Nanobody variants against the addiction module toxin RelE

The target is the addiction module toxin RelE from the Terrabacteria group: MSWGSIELEPEVELWLEALSDEEWAQAMFHLDLLESRGVGLGFPYTSQLDGKLRELRFYCGGQRVRVTYYIAGERRIIMLTVFRKTRARESAEVRRATRAMNECLRAGHTVDGEEE

The starting nanobody, numbered sequentially along its chain, is: QVQLQESGGGLVQPGGSLRLSCAASGFTFSSYKMYWVRQAPEKGLEWVSTISNDGSSTYYKDSVKGRFTVSRDNAKNTLYLQMNSLKPEDAAQYYCARRGEYRRSLSYRGQGTQVTVSS

Computed backbone of the complex, before any changes:
């Protein structure tokens, strides 16, 4: 039984679609783990970035990958942005993910839907 | 509702064979490429094989090439994996899988079927 459900912002969805079969299996293991464990999945698989903003951490295709997310109501896990971890420029990625999260919070639960 | 159900796992000796099946329902099976993945204890998911929607193209992880054969029967909505010359390192929980759709699920896979290889 899964703890909750993952919802993907378009950036993360497009990234998943571009993965090779081997990369996809690696990413899916970690996404499934997050969905299964939810708030119970801690370090080293996840860490808090700022407030509600968190990151899922794993290797994929030999690269250090981060997928940012937050937990919304009703055990919804909203995956916001994805980036490859390099050395020092993570703060720009945190700010970008924070903006994405804040837009989701202001819009309520529209990350799966489109407004017509 | 997308559903996938794996079967055919079991205990075999090294060098033995097994044939896995995956029954699919809740979607137009013939429109999707399908995957076999596996997971050993305390390990991540490992890609094993991919087959195109019409079965015309097949792909394999290097370590299983020549030993495993993926096939499908679109009339029966069933995916197969013939596993020959099994080795201890092939022991795992095997899953059939389909990638998810834009703005829906990440992926779909069943509950898996266990393959155990021991002497």
């Amino acid at each position: 039984m899964s703890w909750g459900s993952i919802e993907l912002e378009p950036e993360v969805e497009l990234w998943l679609e571009a993965l090779s079969d081997e990369e996809w299996a690696q990413a899916m293991f970690h996404l499934d783990l997050l969905e299964s464990r939810g708030v119970g999945l801690g370090f080293p698989y996840t860490s808090q970035l700022d407030g509600k903003l968190r990151e899922l951490r794993f290797y994929c295709g030999g690269q250090r990958v981060r997928v940012t997310y937050y937990i919304a109501g009703e055990r919804r896990i909203i995956m916001l942005t994805v980036f490859r971890k390099t050395r020092a420029r993570e703060s720009a990625e945190v700010r970008r993910a924070t903006r994405a999260m804040n837009e989701c919070l202001r819009a309520g639960h529209t990350v799966d839907g489109e407004e017509e | 509702q997308v559903q996938l159900q794996e079967s055919g796992g079991g205990l075999v000796q090294p060098g033995g064979s097994l044939r896995l099946s995956c029954a699919a329902s809740g979607f137009t099976f013939s429109s999707y490429k399908m995957y076999w993945v596996r997971q050993a204890p305390e390990k991540g998911l490992e890609w094993v094989s991919t087959i195109s929607n019409d079965g015309s193209s097949t792909y394999y992880k290097d370590s299983v090439k020549g030993r495993f054969t993926v096939s499908r029967d679109n009339a029966k909505n069933t995916l197969y994996l013939q596993m020959n010359s099994l080795k201890p390192e092939d022991a795992a929980q095997y899953y059939c899988a389909r990638r998810g759709e834009y703005r829906r699920s990440l992926s779909y896979r069943g509950q898996g079927t266990q393959v155990t290889v021991s002497s």

Every structure, and every gain or loss in binding described here, is computed rather than measured.

1. The binder takes two CDR3 swaps, R to Q at position 99 and R to N at position 103. R99 hydrogen-bonds to the backbone of target L16 and L19, pairs with D21 and rests on W24, while R103 forms a salt bridge with target E114. Would this mutant be preferred over the start? Result: No, it is predicted to bind far worse. No reliable pose emerges. Losing both charges probably matters, but their effects cannot be separated.

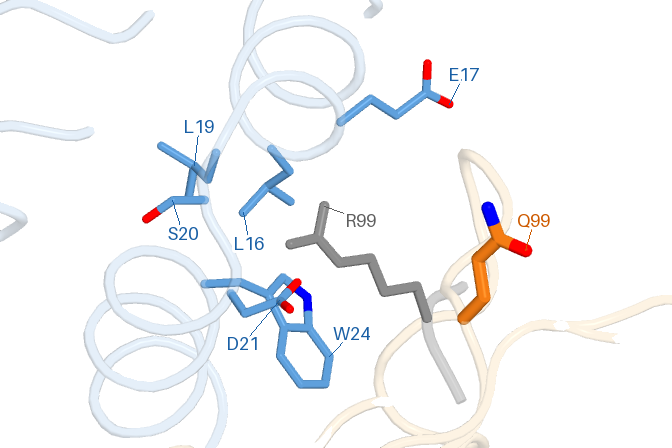
R to Q at position 99, laid onto the earlier pose near target L16, L19, D21 and W24, with the old side chain gray, the new one orange and target residues blue. Throughout, dashed lines are the polar contacts of just the one model drawn; the text goes by what most predictions agree on, which may be fewer bonds.

2. Binder S107, in CDR3, lies against target W24 and M28. Is S to G at position 107 deleterious? Result: No, it is predicted to be advantageous and is carried forward. G107 only grazes target M28, which binder R109 now contacts, and binder L106 leaves target L8. Removing the side chain may let the loop settle differently.

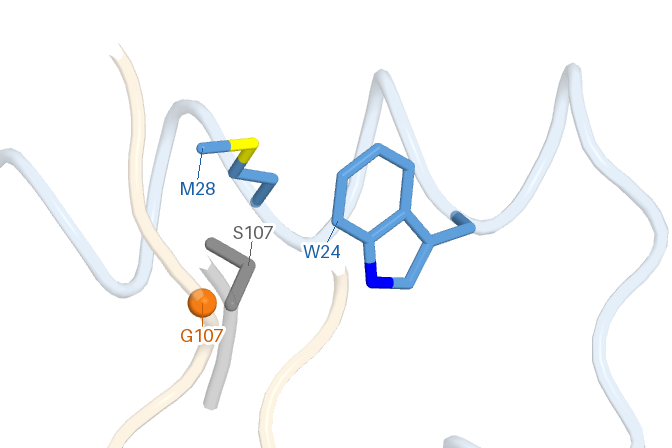
S to G at position 107, beside target W24 and M28.

3. In CDR3, R99 contacts target L16 and W24, and S105 shares a backbone hydrogen bond with target I6. What is the effect of R to L at position 99 with S to D at position 105? Result: Very unfavourable, as predicted binding suffers greatly. The mutant cannot be placed with confidence. Leucine's inability to donate a side-chain hydrogen bond may contribute, though either swap could be responsible.

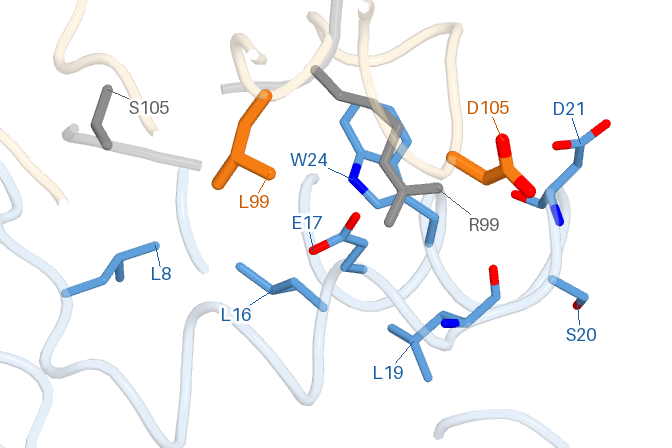
R to L at position 99 and S to D at position 105, with target L8, L16, D21 and W24.

4. Binder T50, in CDR2, hydrogen-bonds to target D21, while binder R103 now bonds backbone to backbone with target L8 and pairs with E9. How do T to N at position 50 and R to P at position 103 affect the favourability of binding? Result: It is computed to go down. N50 keeps the bond to D21 and binder Y35 adds one, but P103 makes no lasting contact. That suggests the loss lies at position 103, without isolating it.

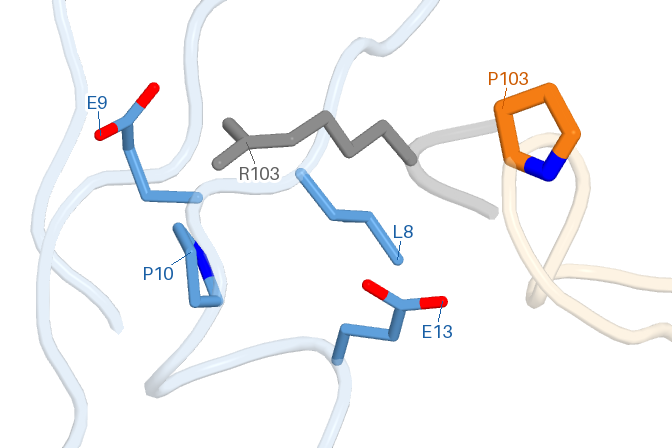
R to P at position 103, near target L8, E9, P10 and E13.

5. Binder Y35, in CDR1, leans on target D21 and W24, and L106, in CDR3, meets target M28, L31 and E35. Would Y to D at position 35 with L to M at position 106 be preferred? Result: No, the best design so far is predicted to bind far better. The mutant's pose is uncertain. Aspartate may be repelled by D21, although the methionine could also contribute.

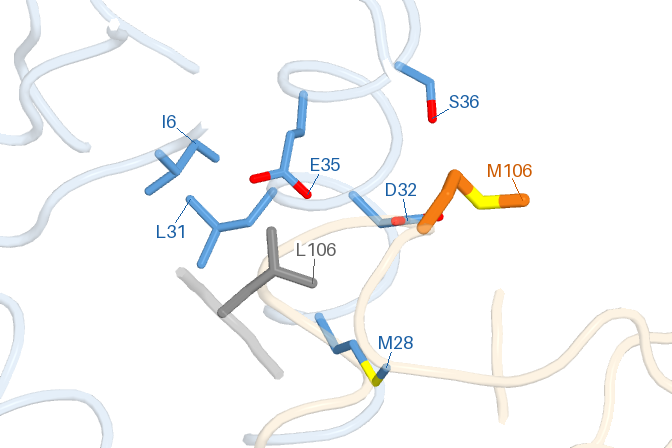
L to M at position 106, overlaid on the earlier pose near target M28, L31 and E35.

6. Binder R103 holds target L8 and E9. Is R to V at position 103, on its own, deleterious? Result: Yes, severely so in the prediction, and no dependable pose is found. Valine has neither arginine's reach nor its charge, which may help hold the loop against this acidic stretch.

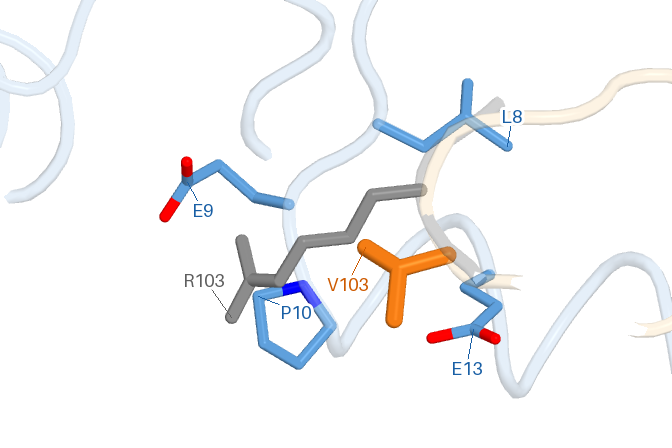
R to V at position 103, with target L8, E9, P10 and E13.

7. Binder R99 bonds to the backbone of target L16 and lies on W24. How would you characterise R to G at position 99? Result: Strongly unfavourable for predicted binding. The complex has no well-defined arrangement. This single swap suggests that arginine's hydrogen bonding and packing anchor the interface.

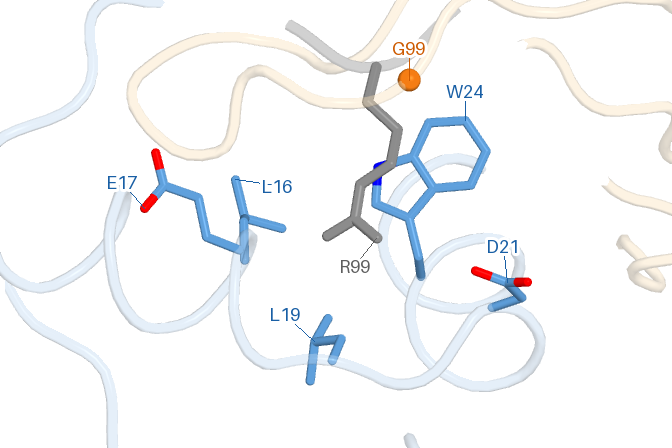
R to G at position 99, laid onto the earlier pose near target L16, D21 and W24.

8. Binder R104, in CDR3, only brushes target I6 and L8. How does R to W at position 104 affect the favourability of binding? Result: It is predicted to fall. W104 rests against target E7, and this added contact does not explain the decline.

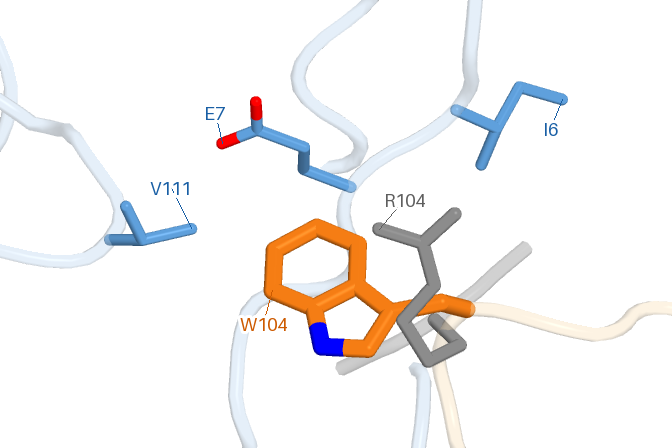
R to W at position 104, beside target I6, E7 and V111.

9. Binder S105 bonds to the backbone of target I6, and binder L106 touches target M28, L31 and E35. Would S to N at position 105 with L to P at position 106 be preferred? Result: Yes, this mutant is predicted to bind better and becomes the best design so far. N105 lies against I6, while P106 keeps M28 and L31 and gains a hydrogen bond from its backbone to target W24. Proline may stiffen the loop over this nonpolar patch, but neither swap can be credited alone.

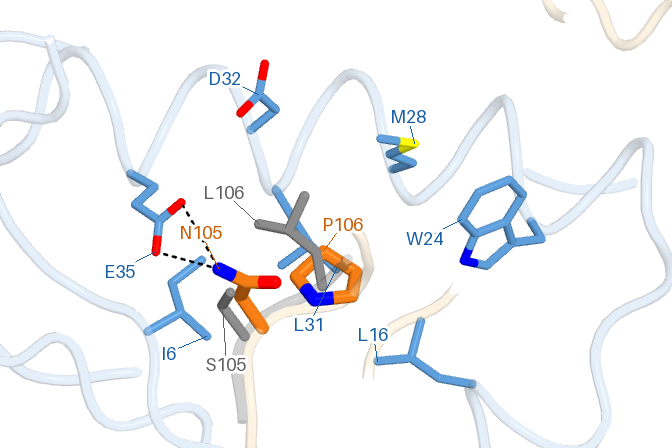
S to N at position 105 and L to P at position 106, with target I6, W24, M28 and L31.

10. Binder Y35 and R99 both contact target D21 and W24, and R99 also bonds to the backbone of target L16, L19 and S20. Is Y to N at position 35 with R to S at position 99 deleterious? Result: Yes, predicted binding is far worse, with no trustworthy pose. Shortening R99 could be enough, as mutant 7 suggests, so the role of N35 stays unclear.

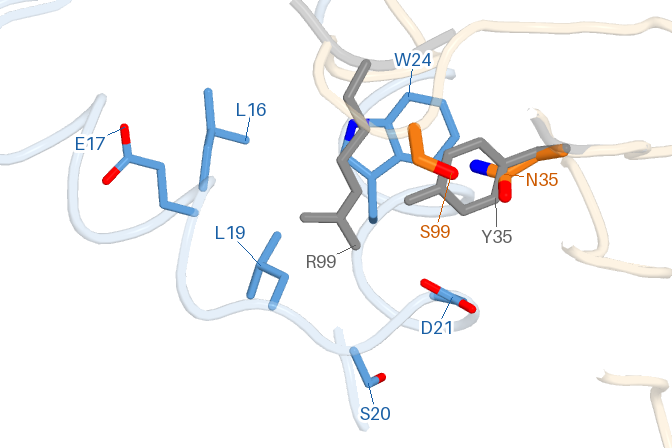
Y to N at position 35 and R to S at position 99, overlaid on the earlier pose near target L19, S20, D21 and W24.

11. Binder R103 now bonds to the backbone of target L8 and T110 and touches V111. What is the effect of R to M at position 103? Result: Very unfavourable for modelled binding. M103 contacts target E13 instead, and binder R99 loses its bond to target L19. A long side chain seems insufficient without arginine's charged, hydrogen-bonding tip.

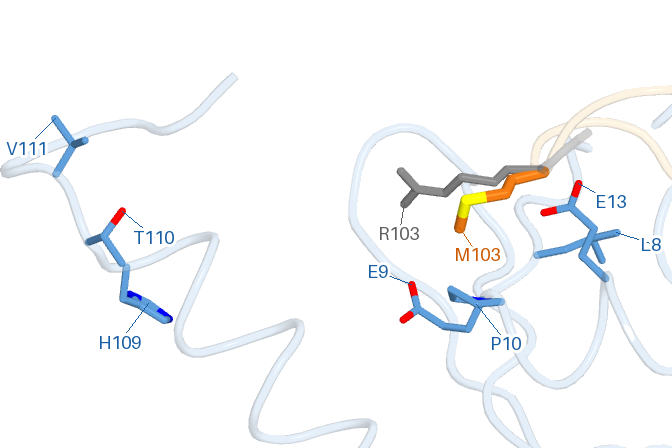
R to M at position 103, with target L8, E13, T110 and V111.

12. Binder T50 hydrogen-bonds to target D21. How does T to K at position 50 affect the favourability of binding? Result: It is computed to drop sharply. K50 presses against D21 and forms a salt bridge with it, while binder R99 loses its own. The longer lysine probably competes for the same carboxylate.

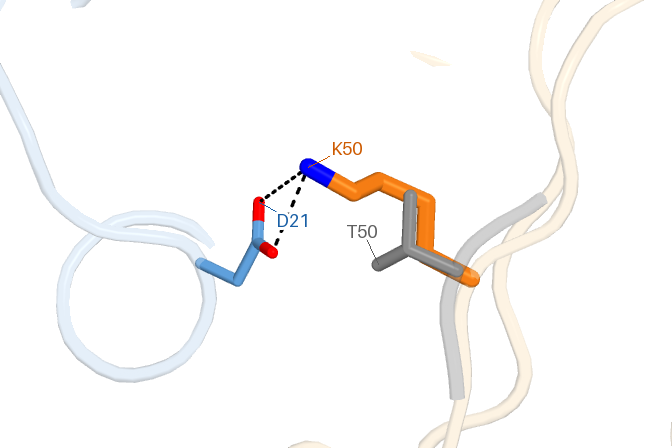
T to K at position 50, beside target D21.

13. Binder Y102, in CDR3, makes only glancing contact with target E13. Would Y to G at position 102 be preferred over the best design so far? Result: Yes, it is predicted to bind better, and the swap is kept. G102 just skims target L8 and E13, so contacts do not explain the gain. Glycine may ease the loop's bend.

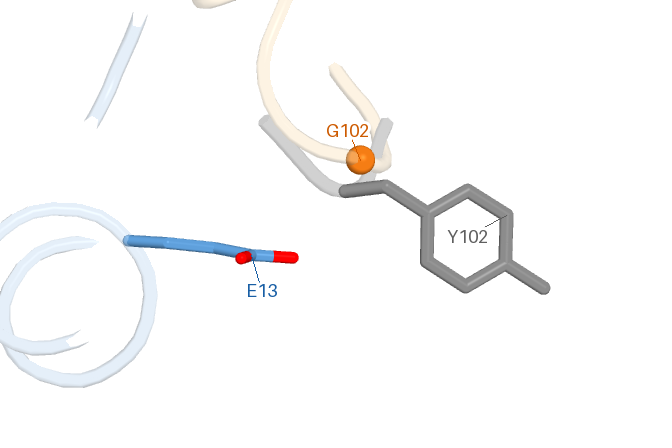
Y to G at position 102, near target E13.

14. Binder R98, in CDR3, scarcely reaches target W24. Is R to T at position 98 deleterious? Result: Yes, predicted binding weakens. T98 is just as marginal a contact, but neighbouring R99 loses its bond to the backbone of target S20. R98 may help position that neighbour.

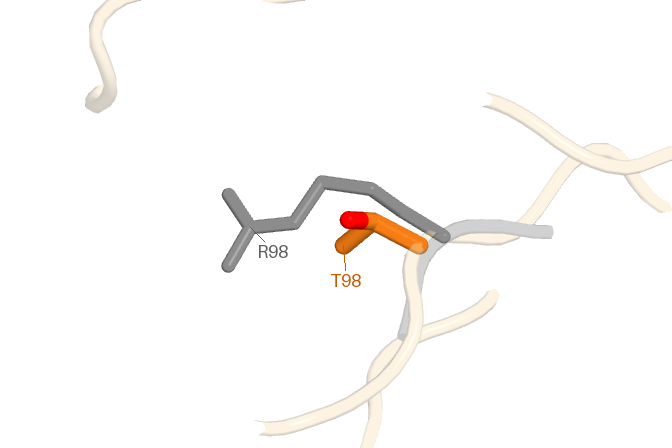
R to T at position 98, with no target residue close enough to draw.

15. Binder Y35 rests on target D21, and binder R103 shares a backbone bond with target L8. How would you characterise Y to N at position 35 with R to V at position 103? Result: Strongly unfavourable in the prediction, which gives no convincing pose. Valine alone does comparable harm in mutant 6, so the effect of N35 cannot be read here.

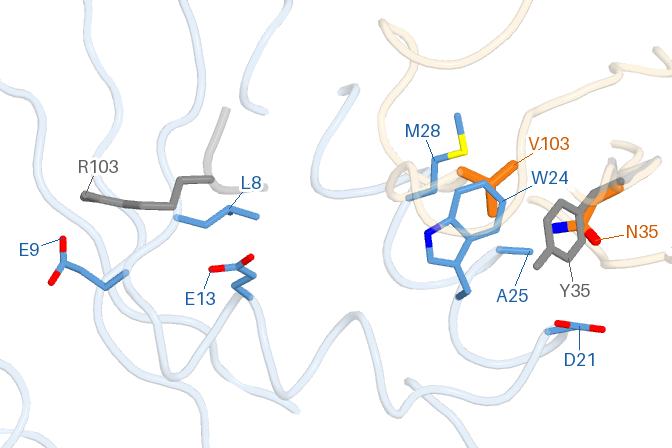
Y to N at position 35 and R to V at position 103, laid onto the earlier pose near target L8, E9, D21 and W24.

16. Binder T50 still hydrogen-bonds to target D21. How does T to D at position 50 affect the favourability of binding? Result: It is predicted to fall steeply. D50 puts a negative charge beside D21. Binder K33 gains a salt bridge and Y35 a hydrogen bond to D21, but framework L45 leaves target A25 and M28. Repulsion probably shifts the binder.

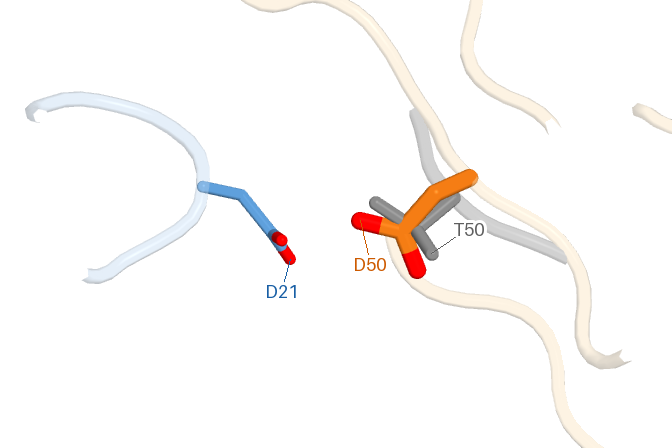
T to D at position 50, beside target D21.

The best design overall is mutant 13, which carries G102, N105, P106 and G107: QVQLQESGGGLVQPGGSLRLSCAASGFTFSSYKMYWVRQAPEKGLEWVSTISNDGSSTYYKDSVKGRFTVSRDNAKNTLYLQMNSLKPEDAAQYYCARRGEGRRNPGYRGQGTQVTVSS

It is predicted to bind far better than the start, with moderate confidence in the modelled interface.

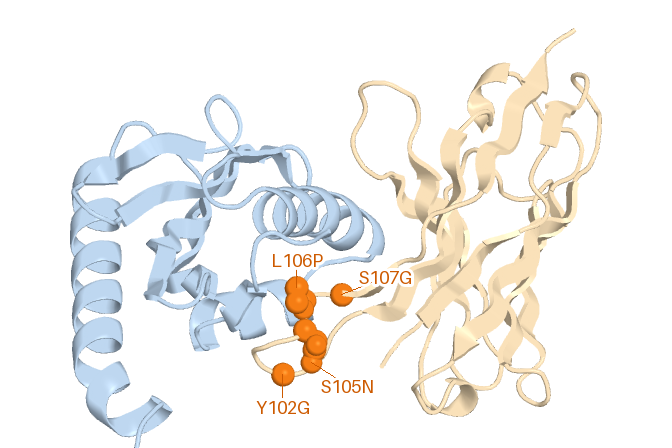
The final complex, with the target pale blue, the binder pale orange and side chains that differ from the start as orange spheres.

The predictions favour a binder built around target D21 and W24. Binder position 99 calls for arginine, which pairs with D21, lies on W24 and bonds to the nearby target backbone. Position 50 suits a small, uncharged hydrogen-bonding residue such as threonine. Binder Y35 also touches D21 and seems worth keeping, though it is never changed alone. Arginine is favoured at position 103, whose backbone meets target L8, and at position 98, where its role appears indirect.

Around this core, binder W47 covers target D21 and E22, binder A97 meets target W24, and binder L45 lies on target A25, M28 and F29. Binder R109 touches target M28 and pairs with D32. In CDR3, the predictions favour glycine at positions 102 and 107 and the N105 and P106 pair, with the proline against target L31. They disfavour either charge at position 50, tryptophan at position 104, and every tested replacement of binder R98, R99 or R103, even when the swap adds a contact of its own.